The target is a DUF551 domain-containing protein from Novosphingobium sp. ES2-1.

Target sequence: MTTDWKPISTAPKNEAGEFLGPTILIYYQADGLPWPAYWGPSSDSRIDGAWMCADDDAGEFRTEDVTHWMPLPPAPTPQEARHD

Starting antibody Fv, numbered sequentially along each chain: VH: EVKLHQSGAELVNPGASVKISCKAPGYPYRRWFIEWVKQRPGHGLEWIGEIDMLDLETNYNEKFKDKATFTADTSSNTAYMQLSSLTSDDSAVYYCAKSAIRYWGQGTTVTVSS VL: DIELTQSPSSMYASLGERVTITCKASQDVKKWFNWFQQKPGKSPKTLIYHANFLEDGVPSRFSGSGSGQDYSLIISSLEFEDMGIYYCLQTYGLPKTFGGGTKLELK

Computed backbone of the complex, before any changes:
């Protein structure tokens, strides 16, 4: 199972009339870490939106530093036991 | 749970300045804003402006641009608002808020003696 | 400035009653709209953010609706602890602006 990073320009955002986009995994180059995030309203109303941390706080990722995304990984599958 | 903590009440003379602090949880490398709001009995609530705790950029309500000055200490996640040339019209409760005014501080009462 | 016209300015309601408070913006604010409650001597407490999202820890009898210029706060069944002043707030335009408040009192 391999998940490839995609350019952020292809990331799903909110649909017309929706407040929030789906939760995805973004790569944030400012700290070098992947984060669960969604597209939502920025505290700066002069911009259309921002990538928001899916954690319980309202921090916004700086748009120019969100470079890639991928779907969230699926939940781990329990390893099947072997009985020989 | 987001909690904002403001400095204590101030009793000040006309013409003086006062500096109010607001400490809030912050996040390295991410944009987050501290908003400042004035509440005056009989006059409702007024947005004073905001500071971006990442880049220290500010947006002031034009009504307050000659009254309020925002600064911050990003290492301690503490924002400051200085109010200058105080008059009785500046007597109010001042709140800091976070996340498009979703989370509120406890308020700081400023009383300008007459 | 975007003006918020909040109605009513005050009201009396009975326990268990459905209460609706409205707020009309002078222009489309794109659901950048919060509702908060303030009790005497206390700081504001957000109830609803971005038009219709319930803040954590707020009872489910509170709900928000609206889009464009027209927004409503609904209390489905009024309880004693719901007394206080309710405010709307838009965060779409600068300066950010508040409604005039609605004082909610029990009959």
């Amino acid at each position: 199972m391999t998940t490839d990073w995609k350019p952020i320009s292809t990331a799903p955002k909110n649909e017309a009339g929706e407040f929030l986009g789906p939760t995805i995994l973004i790569y944030y180059q400012a700290d070098g870490l992947p984060w669960p995030a969604y597209w939502g309203p920025s505290s700066d109303s002069r911009i259309d939106g921002a990538w928001m941390c899916a954690d319980d706080d309202a921090g916004e990722f700086r748009t120019e530093d969100v470079t890639h995304w991928m779907p969230l990984p699926p939940a781990p599958t329990p390893q099947e036991a072997r009985h020989d | 749970e987001v909690k904002l903590h403001q400095s204590g009440a101030e009793l000040v003379n006309p013409g003086a300045s006062v500096k109010i602090s607001c400490k809030a949880p912050g996040y390295p490398y991410r944009r987050w804003f501290i908003e400042w709001v004035k509440q005056r009995p009989g006059h409702g609530l007024e947005w004073i402006g905001e500071i971006d705790m990442l880049d220290l950029e500010t947006n002031y309500n034009e009504k307050f641009k000659d009254k309020a000055t925002f600064t911050a200490d990003t290492s301690s996640n503490t924002a400051y608002m200085q109010l200058s040339s105080l008059t009785s019209d500046d007597s109010a409760v001042y709140y800091c808020a976070k996340s498009a005014i979703r989370y509120w501080g406890q308020g700081t009462t400023v009383t300008v003696s007459s | 400035d975007i003006e918020l016209t909040q109605s009513p300015s005050s009201m009396y309601a009975s326990l268990g009653e459905r209460v609706t408070i409205t707020c009309k913006a002078s222009q489309d604010v794109k659901k950048w709209f919060n509702w908060f409650q303030q009790k005497p001597g206390k700081s504001p407490k957000t109830l609803i953010y971005h038009a219709n999202f319930l803040e954590d820890g707020v009872p489910s009898r509170f709900s928000g609706s609206g889009s464009g210029q027209d927004y409503s706060l609904i209390i489905s069944s009024l309880e004693f602890e719901d007394m206080g002043i309710y405010y709307c707030l838009q965060t779409y335009g600068l300066p950010k602006t508040f409604g005039g408040g609605t004082k909610l009192e029990l009959k």

All structures and binding outcomes here are computed predictions, untested by experiment.

Round 1 pairs light H50I with light F53V, and the pair is predicted to be neutral. Light His50 rests against target Phe19 and Pro41, whereas isoleucine keeps only Phe19. Light Phe53 lies against target Phe19 and Leu20, but the shorter valine finds no lasting partner. Light Trp32 picks up target Phe19, which may compensate. The starting design remains the running best.

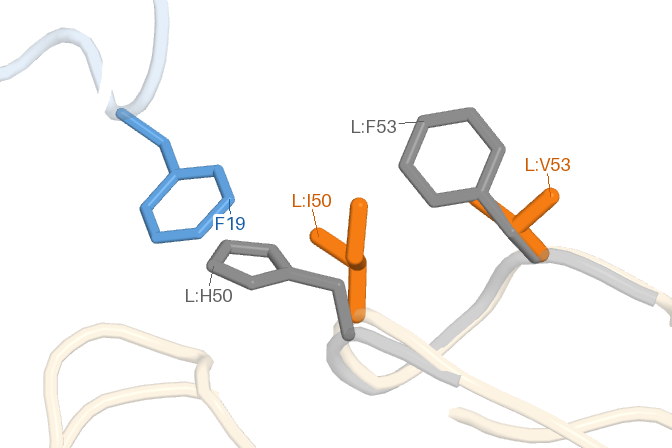
Light H50I and F53V near target Phe19, with the old binder laid onto the new pose, old side chains in gray, new ones in orange and target residues in blue. The close-ups each come from a single predicted structure, whose polar contacts are dashed; the text counts only contacts that most of the models share.

Round 2 tries light F53M alone, with no expected change in binding. Methionine gives up the ring's packing on target Phe19 and Leu20, so that contact seems dispensable. Neutral replacements like this one are not carried forward.

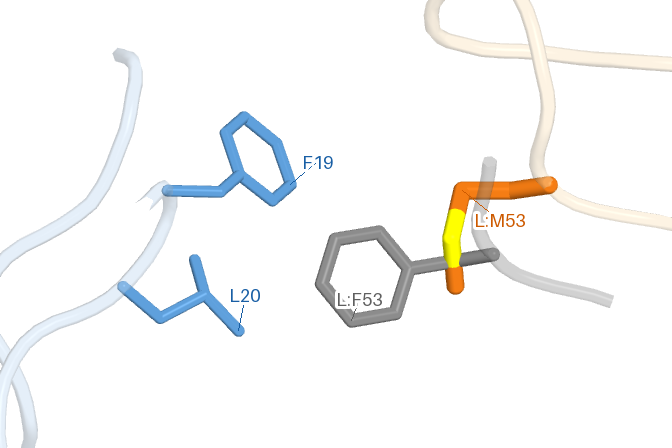
Light F53M beside target Phe19 and Leu20.

In round 3, heavy S99N is predicted to bind about as well as the running best. This CDR-H3 serine only grazes target Ser43 and Ala58. Asparagine reaches the backbone of target Asp57 with a hydrogen bond, which may simply repay the cost of taking polar groups out of water.

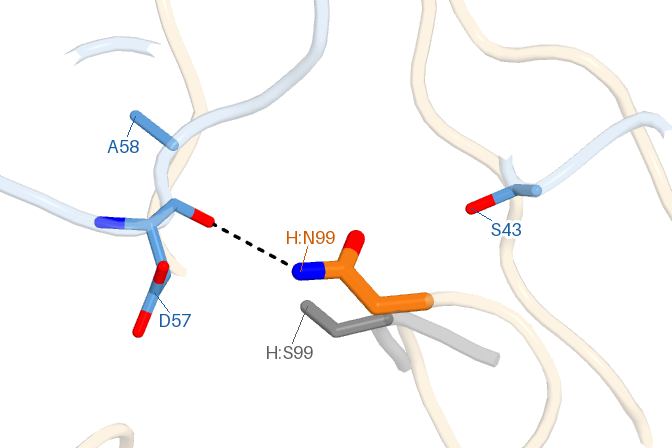
Heavy S99N with target Ser43, Asp57 and Ala58.

Round 4 combines heavy S99L with light F53W and is expected to hurt. Leucine removes a hydroxyl near target Ser43 and Ala58, while tryptophan enlarges the ring facing target Phe19 and Leu20. The variant cannot be placed reliably on the target, so neither replacement can be singled out. Both are dropped.

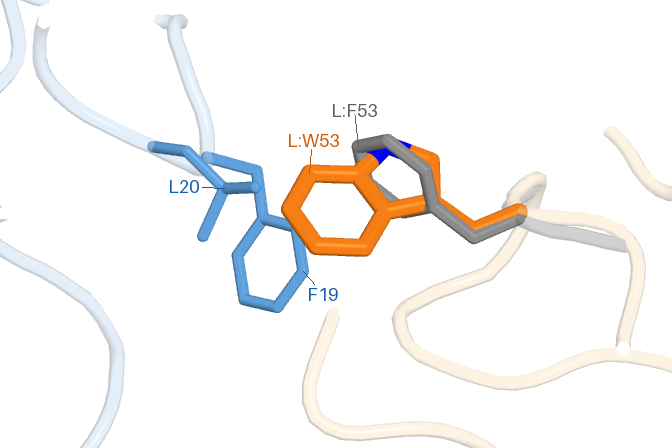
Light F53W near target Phe19 and Leu20, with the variant laid onto the earlier pose.

Round 5 brings heavy A100D and light H50F, which together are predicted to be deleterious. Heavy Ala100 sits against target Ser43 and bonds to it through the main chain, while light His50 covers target Phe19 and Pro41. A charge may fit poorly in the alanine's place, but with paired replacements and no trustworthy new pose, that remains a guess.

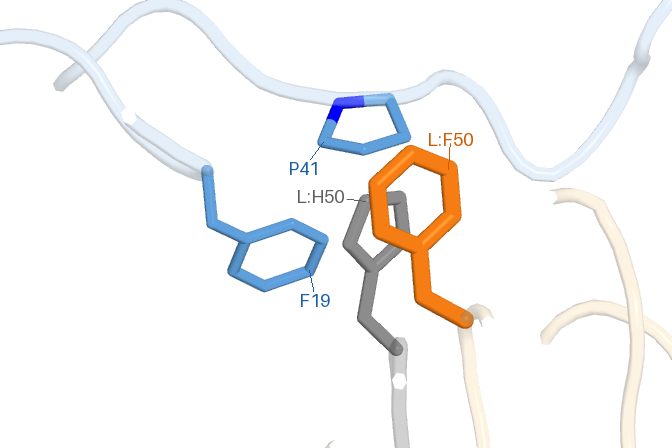
Light H50F beside target Phe19 and Pro41.

In round 6, heavy R30Y is predicted to bind far worse. This CDR-H1 arginine lies along target Cys53, Glu60 and Phe61, and with tyrosine no convincing complex emerges. A flexible, positive side chain plausibly suits this acidic stretch in a way that a rigid, neutral ring cannot. The arginine stays.

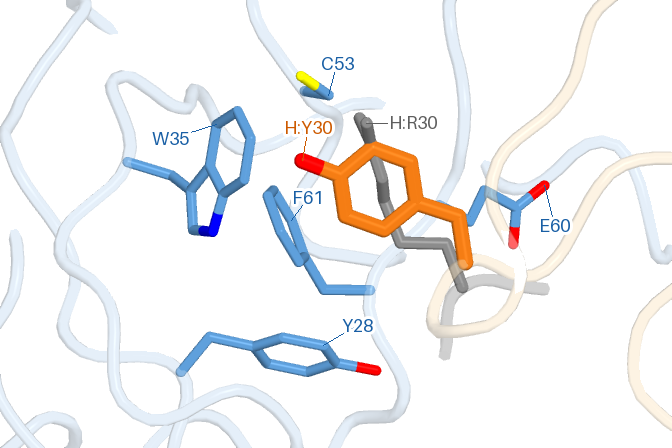
Heavy R30Y among target Tyr28, Trp35, Cys53, Glu60 and Phe61.

Round 7 makes heavy N59L and light H50L, and is expected neither to help nor to hurt. Heavy Leu59 packs against target Arg46, which asparagine only brushes, while light Leu50 keeps target Phe19 and loses Pro41. Elsewhere, heavy Tyr27 gains a hydrogen bond to the backbone of target Asp57, and heavy Arg30 leaves target Glu60. Gains and losses appear to cancel.

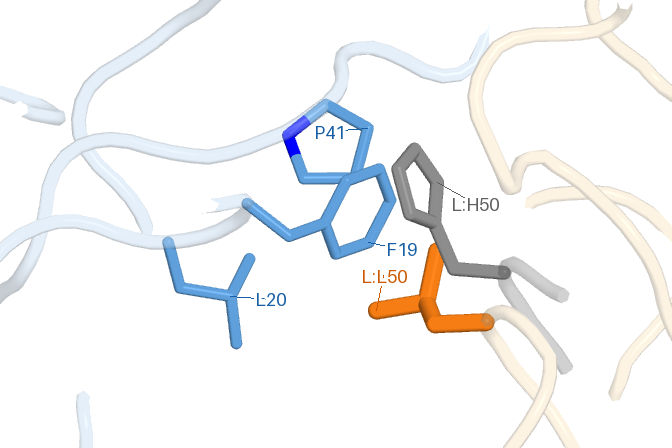
Light H50L with target Phe19, Leu20 and Pro41.

Heavy S99R, in round 8, is predicted to be neutral. Where serine makes only glancing contact, arginine forms a salt bridge with target Asp56 and hydrogen bonds to its backbone and to target Tyr38. However, heavy Arg30 loses target Cys53 and light His50 loses target Pro41. A well-connected side chain need not improve the whole interface.

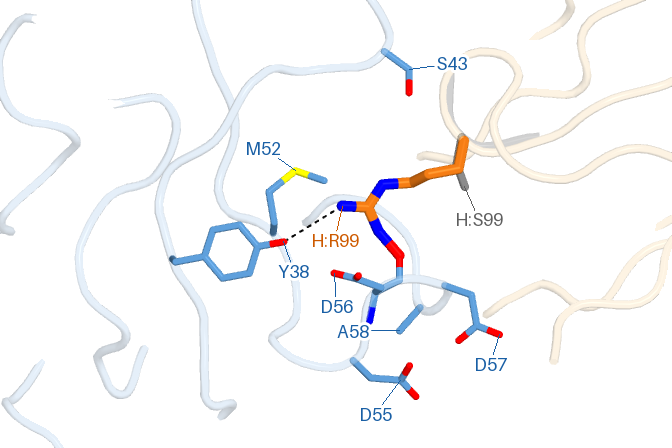
Heavy S99R amid target residues including Tyr38, Asp56 and Asp57.

Round 9 tests heavy N59E, and predicted binding stays about the same. Glutamate could in principle pair with target Arg46, but like asparagine it merely skims that residue. Placing an opposite charge nearby does not guarantee a salt bridge.

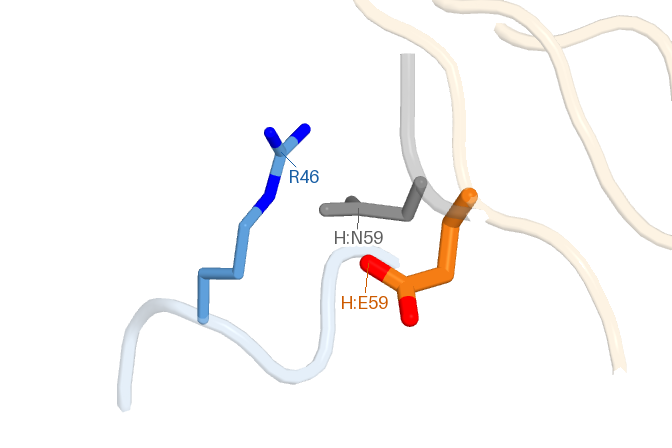
Heavy N59E next to target Arg46.

Round 10 joins heavy N59G to light Y92I, with a neutral prediction. Glycine gives up the faint contact with target Arg46. The backbone hydrogen bond from light Tyr92 to target Ser45 fades to a slight touch with isoleucine. Neither original side chain seems essential.

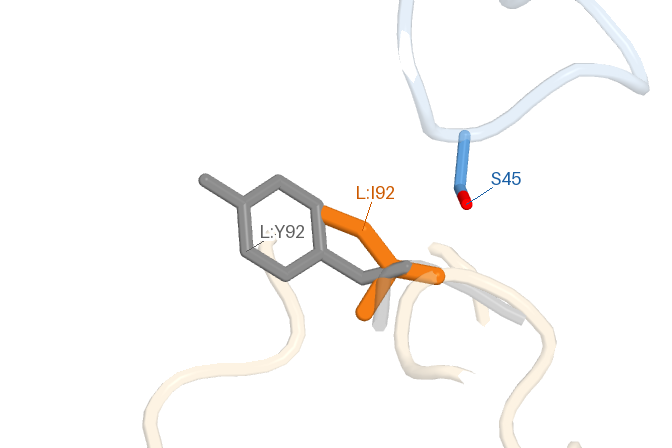
Light Y92I beside target Ser45.

In round 11, heavy F33Y is expected to make little difference. Either ring packs against target Ser43 and Asp44, and the added hydroxyl finds no hydrogen bond on the target. The shared ring probably does the work.

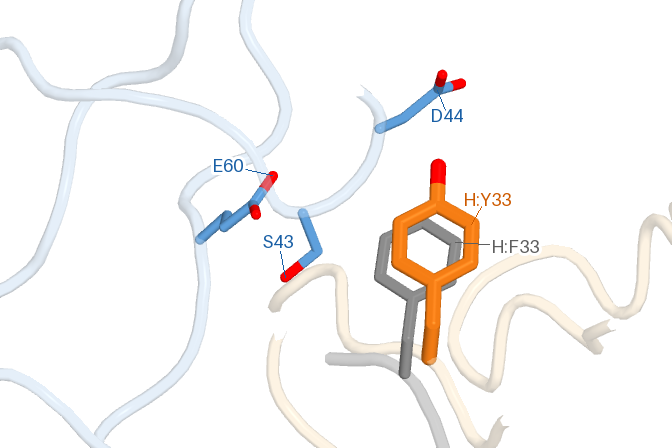
Heavy F33Y with target Ser43, Asp44 and Glu60.

Round 12 introduces light W32Y, which is predicted to be neutral. In CDR-L1, tryptophan lies across target Pro41, Ser42 and Ser43. Tyrosine keeps Pro41 and hydrogen-bonds to the backbone of Ser42. With some contacts also shifting in the heavy chain, this looks like an even trade of surface for polar bonding.

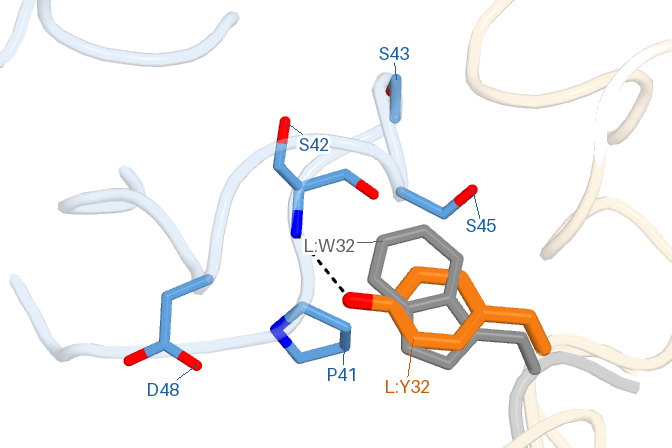
Light W32Y near target Pro41, Ser42, Ser43, Ser45 and Asp48.

With light K31Q, round 13 is predicted to bind much as before. Lysine hardly reaches target Gly17, and glutamine makes no persistent contact, as suits a position on the rim. The running best is still the starting design.

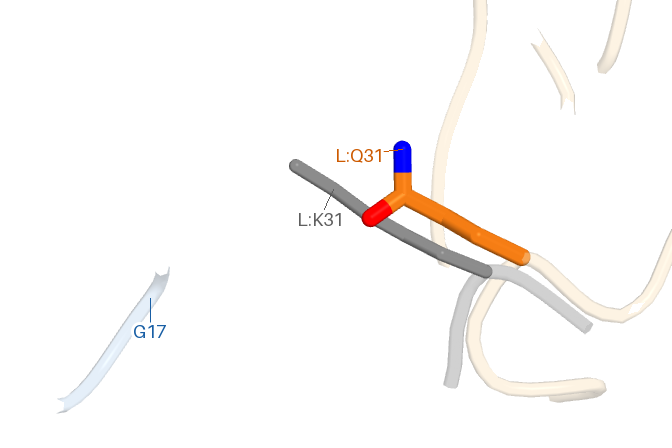
Light K31Q near target Gly17.

Round 14 introduces light W32R, which is predicted to be beneficial. In place of tryptophan's packing on target Pro41 through Ser43, arginine hydrogen-bonds to the backbone of target Ser42, Asp44 and Ile47. Its guanidinium group can donate to several carbonyls at once, which may explain why it gains where tyrosine's hydroxyl does not. This variant becomes the running best.

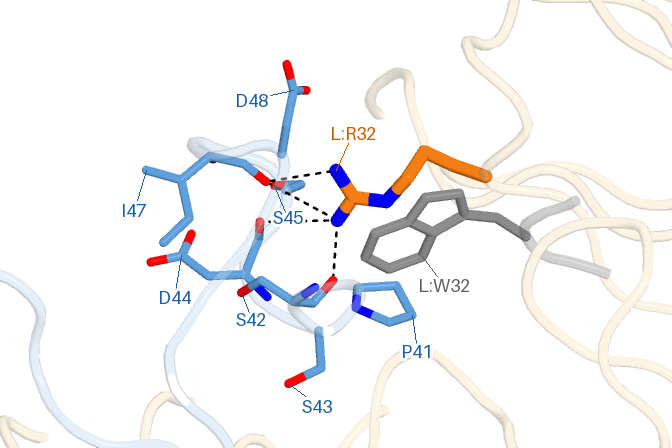
Light W32R with target loop residues including Pro41, Ser42, Asp44 and Ile47.

Round 15 adds heavy E50L, and the result is predicted to bind better. The CDR-H2 glutamate has no stable target contact, and leucine only brushes target Ser43 and Asp44, so direct contacts explain little. Removing a negative charge near Asp44 is a plausible cause. Meanwhile heavy Phe33 gains packing on target Glu60, heavy Arg30 trades target Gly59 for Tyr28, and heavy Asp55 regains a salt bridge with target Arg62. The replacement joins light W32R in the running best.

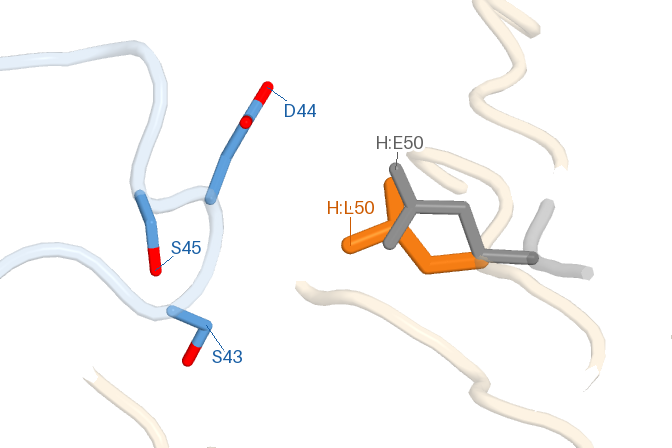
Heavy E50L beside target Ser43, Asp44 and Ser45.

Round 16 applies heavy Y29I and heavy R31A, a pair expected to hurt severely. Heavy Tyr29 packs against target Ala30 and Asp31, with a backbone hydrogen bond to target Tyr28. Heavy Arg31 bonds backbone to backbone with target Glu60 and leans on target Arg62. The variant has no dependable pose, perhaps because smaller side chains no longer seat CDR-H1, though their separate effects are unknown. Neither is kept.

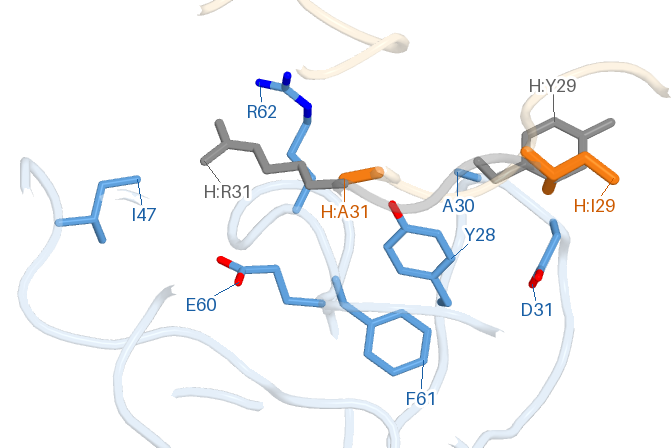
Heavy Y29I and R31A with target residues including Tyr28, Ala30, Asp31, Glu60 and Arg62.

Round 17 combines heavy E57D with light L94G and is expected to help. Heavy Glu57 has no steady partner, whereas the shorter aspartate forms a salt bridge with target Arg46, despite lying near the like charge of target Asp44. Light Gly94 exchanges leucine's packing on target Ser45 for a backbone hydrogen bond, as light Thr91 and Tyr92 lose theirs to that serine. Heavy Thr58 also bonds to target Arg46, heavy Tyr27 bonds to target Asp57, and heavy Leu50 settles against target Asp44. Smaller side chains may let the target loop fit more closely, but the credit belongs to the pair, and both are kept.

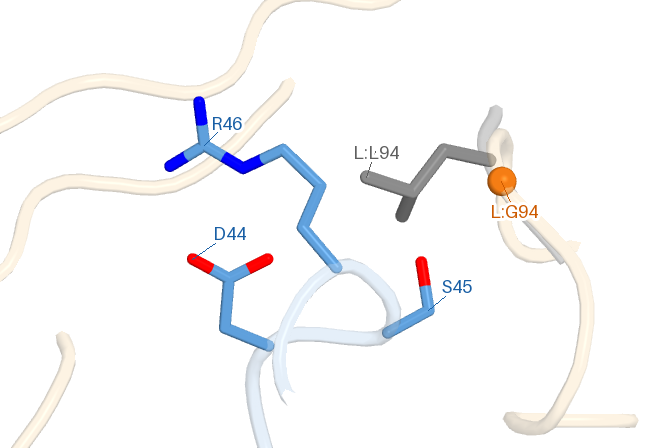
Light L94G with target Asp44, Ser45 and Arg46.

The overall best design carries heavy E50L and E57D with light W32R and L94G. It is predicted to bind far better than the start, and its interface is modelled with confidence.

Final sequences: VH: EVKLHQSGAELVNPGASVKISCKAPGYPYRRWFIEWVKQRPGHGLEWIGLIDMLDLDTNYNEKFKDKATFTADTSSNTAYMQLSSLTSDDSAVYYCAKSAIRYWGQGTTVTVSS VL: DIELTQSPSSMYASLGERVTITCKASQDVKKRFNWFQQKPGKSPKTLIYHANFLEDGVPSRFSGSGSGQDYSLIISSLEFEDMGIYYCLQTYGGPKTFGGGTKLELK

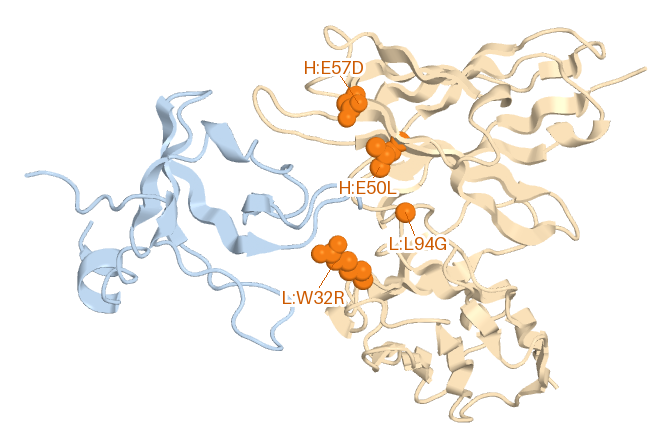
The whole final complex, with the target in pale blue, the binder in pale orange and side chains that differ from the start as orange spheres.

Against this target, the predictions favor an intact CDR-H1, with heavy Tyr29, Arg30 and Arg31 lying across the target surface around Tyr28, Asp31 and Glu60 to Arg62. The case for arginine at heavy 30 is direct, while its neighbors are implicated only together. Nearby, target Asp56 and Asp57 are met by the positive charges of heavy Arg102 and Lys98 respectively, with heavy Tyr27 alongside, although these positions are untested.

The predicted gains cluster around the target loop from Pro41 to Ile47. It favors arginine at light 32, uncharged leucine at heavy 50, and aspartate at heavy 57 together with glycine at light 94, while either phenylalanine or tyrosine serves at heavy 33. In the final model light Arg32 packs against target Phe19 and Pro41, so its earlier hydrogen bonds may not be the whole explanation.

The predictions argue against tyrosine at heavy 30, against shrinking heavy 29 and 31 together, and against pairing heavy S99L with light F53W or heavy A100D with light H50F. Little is expected from aliphatic side chains at light 50 and 53, extra polar contacts at heavy 99, or the replacements tried at heavy 59.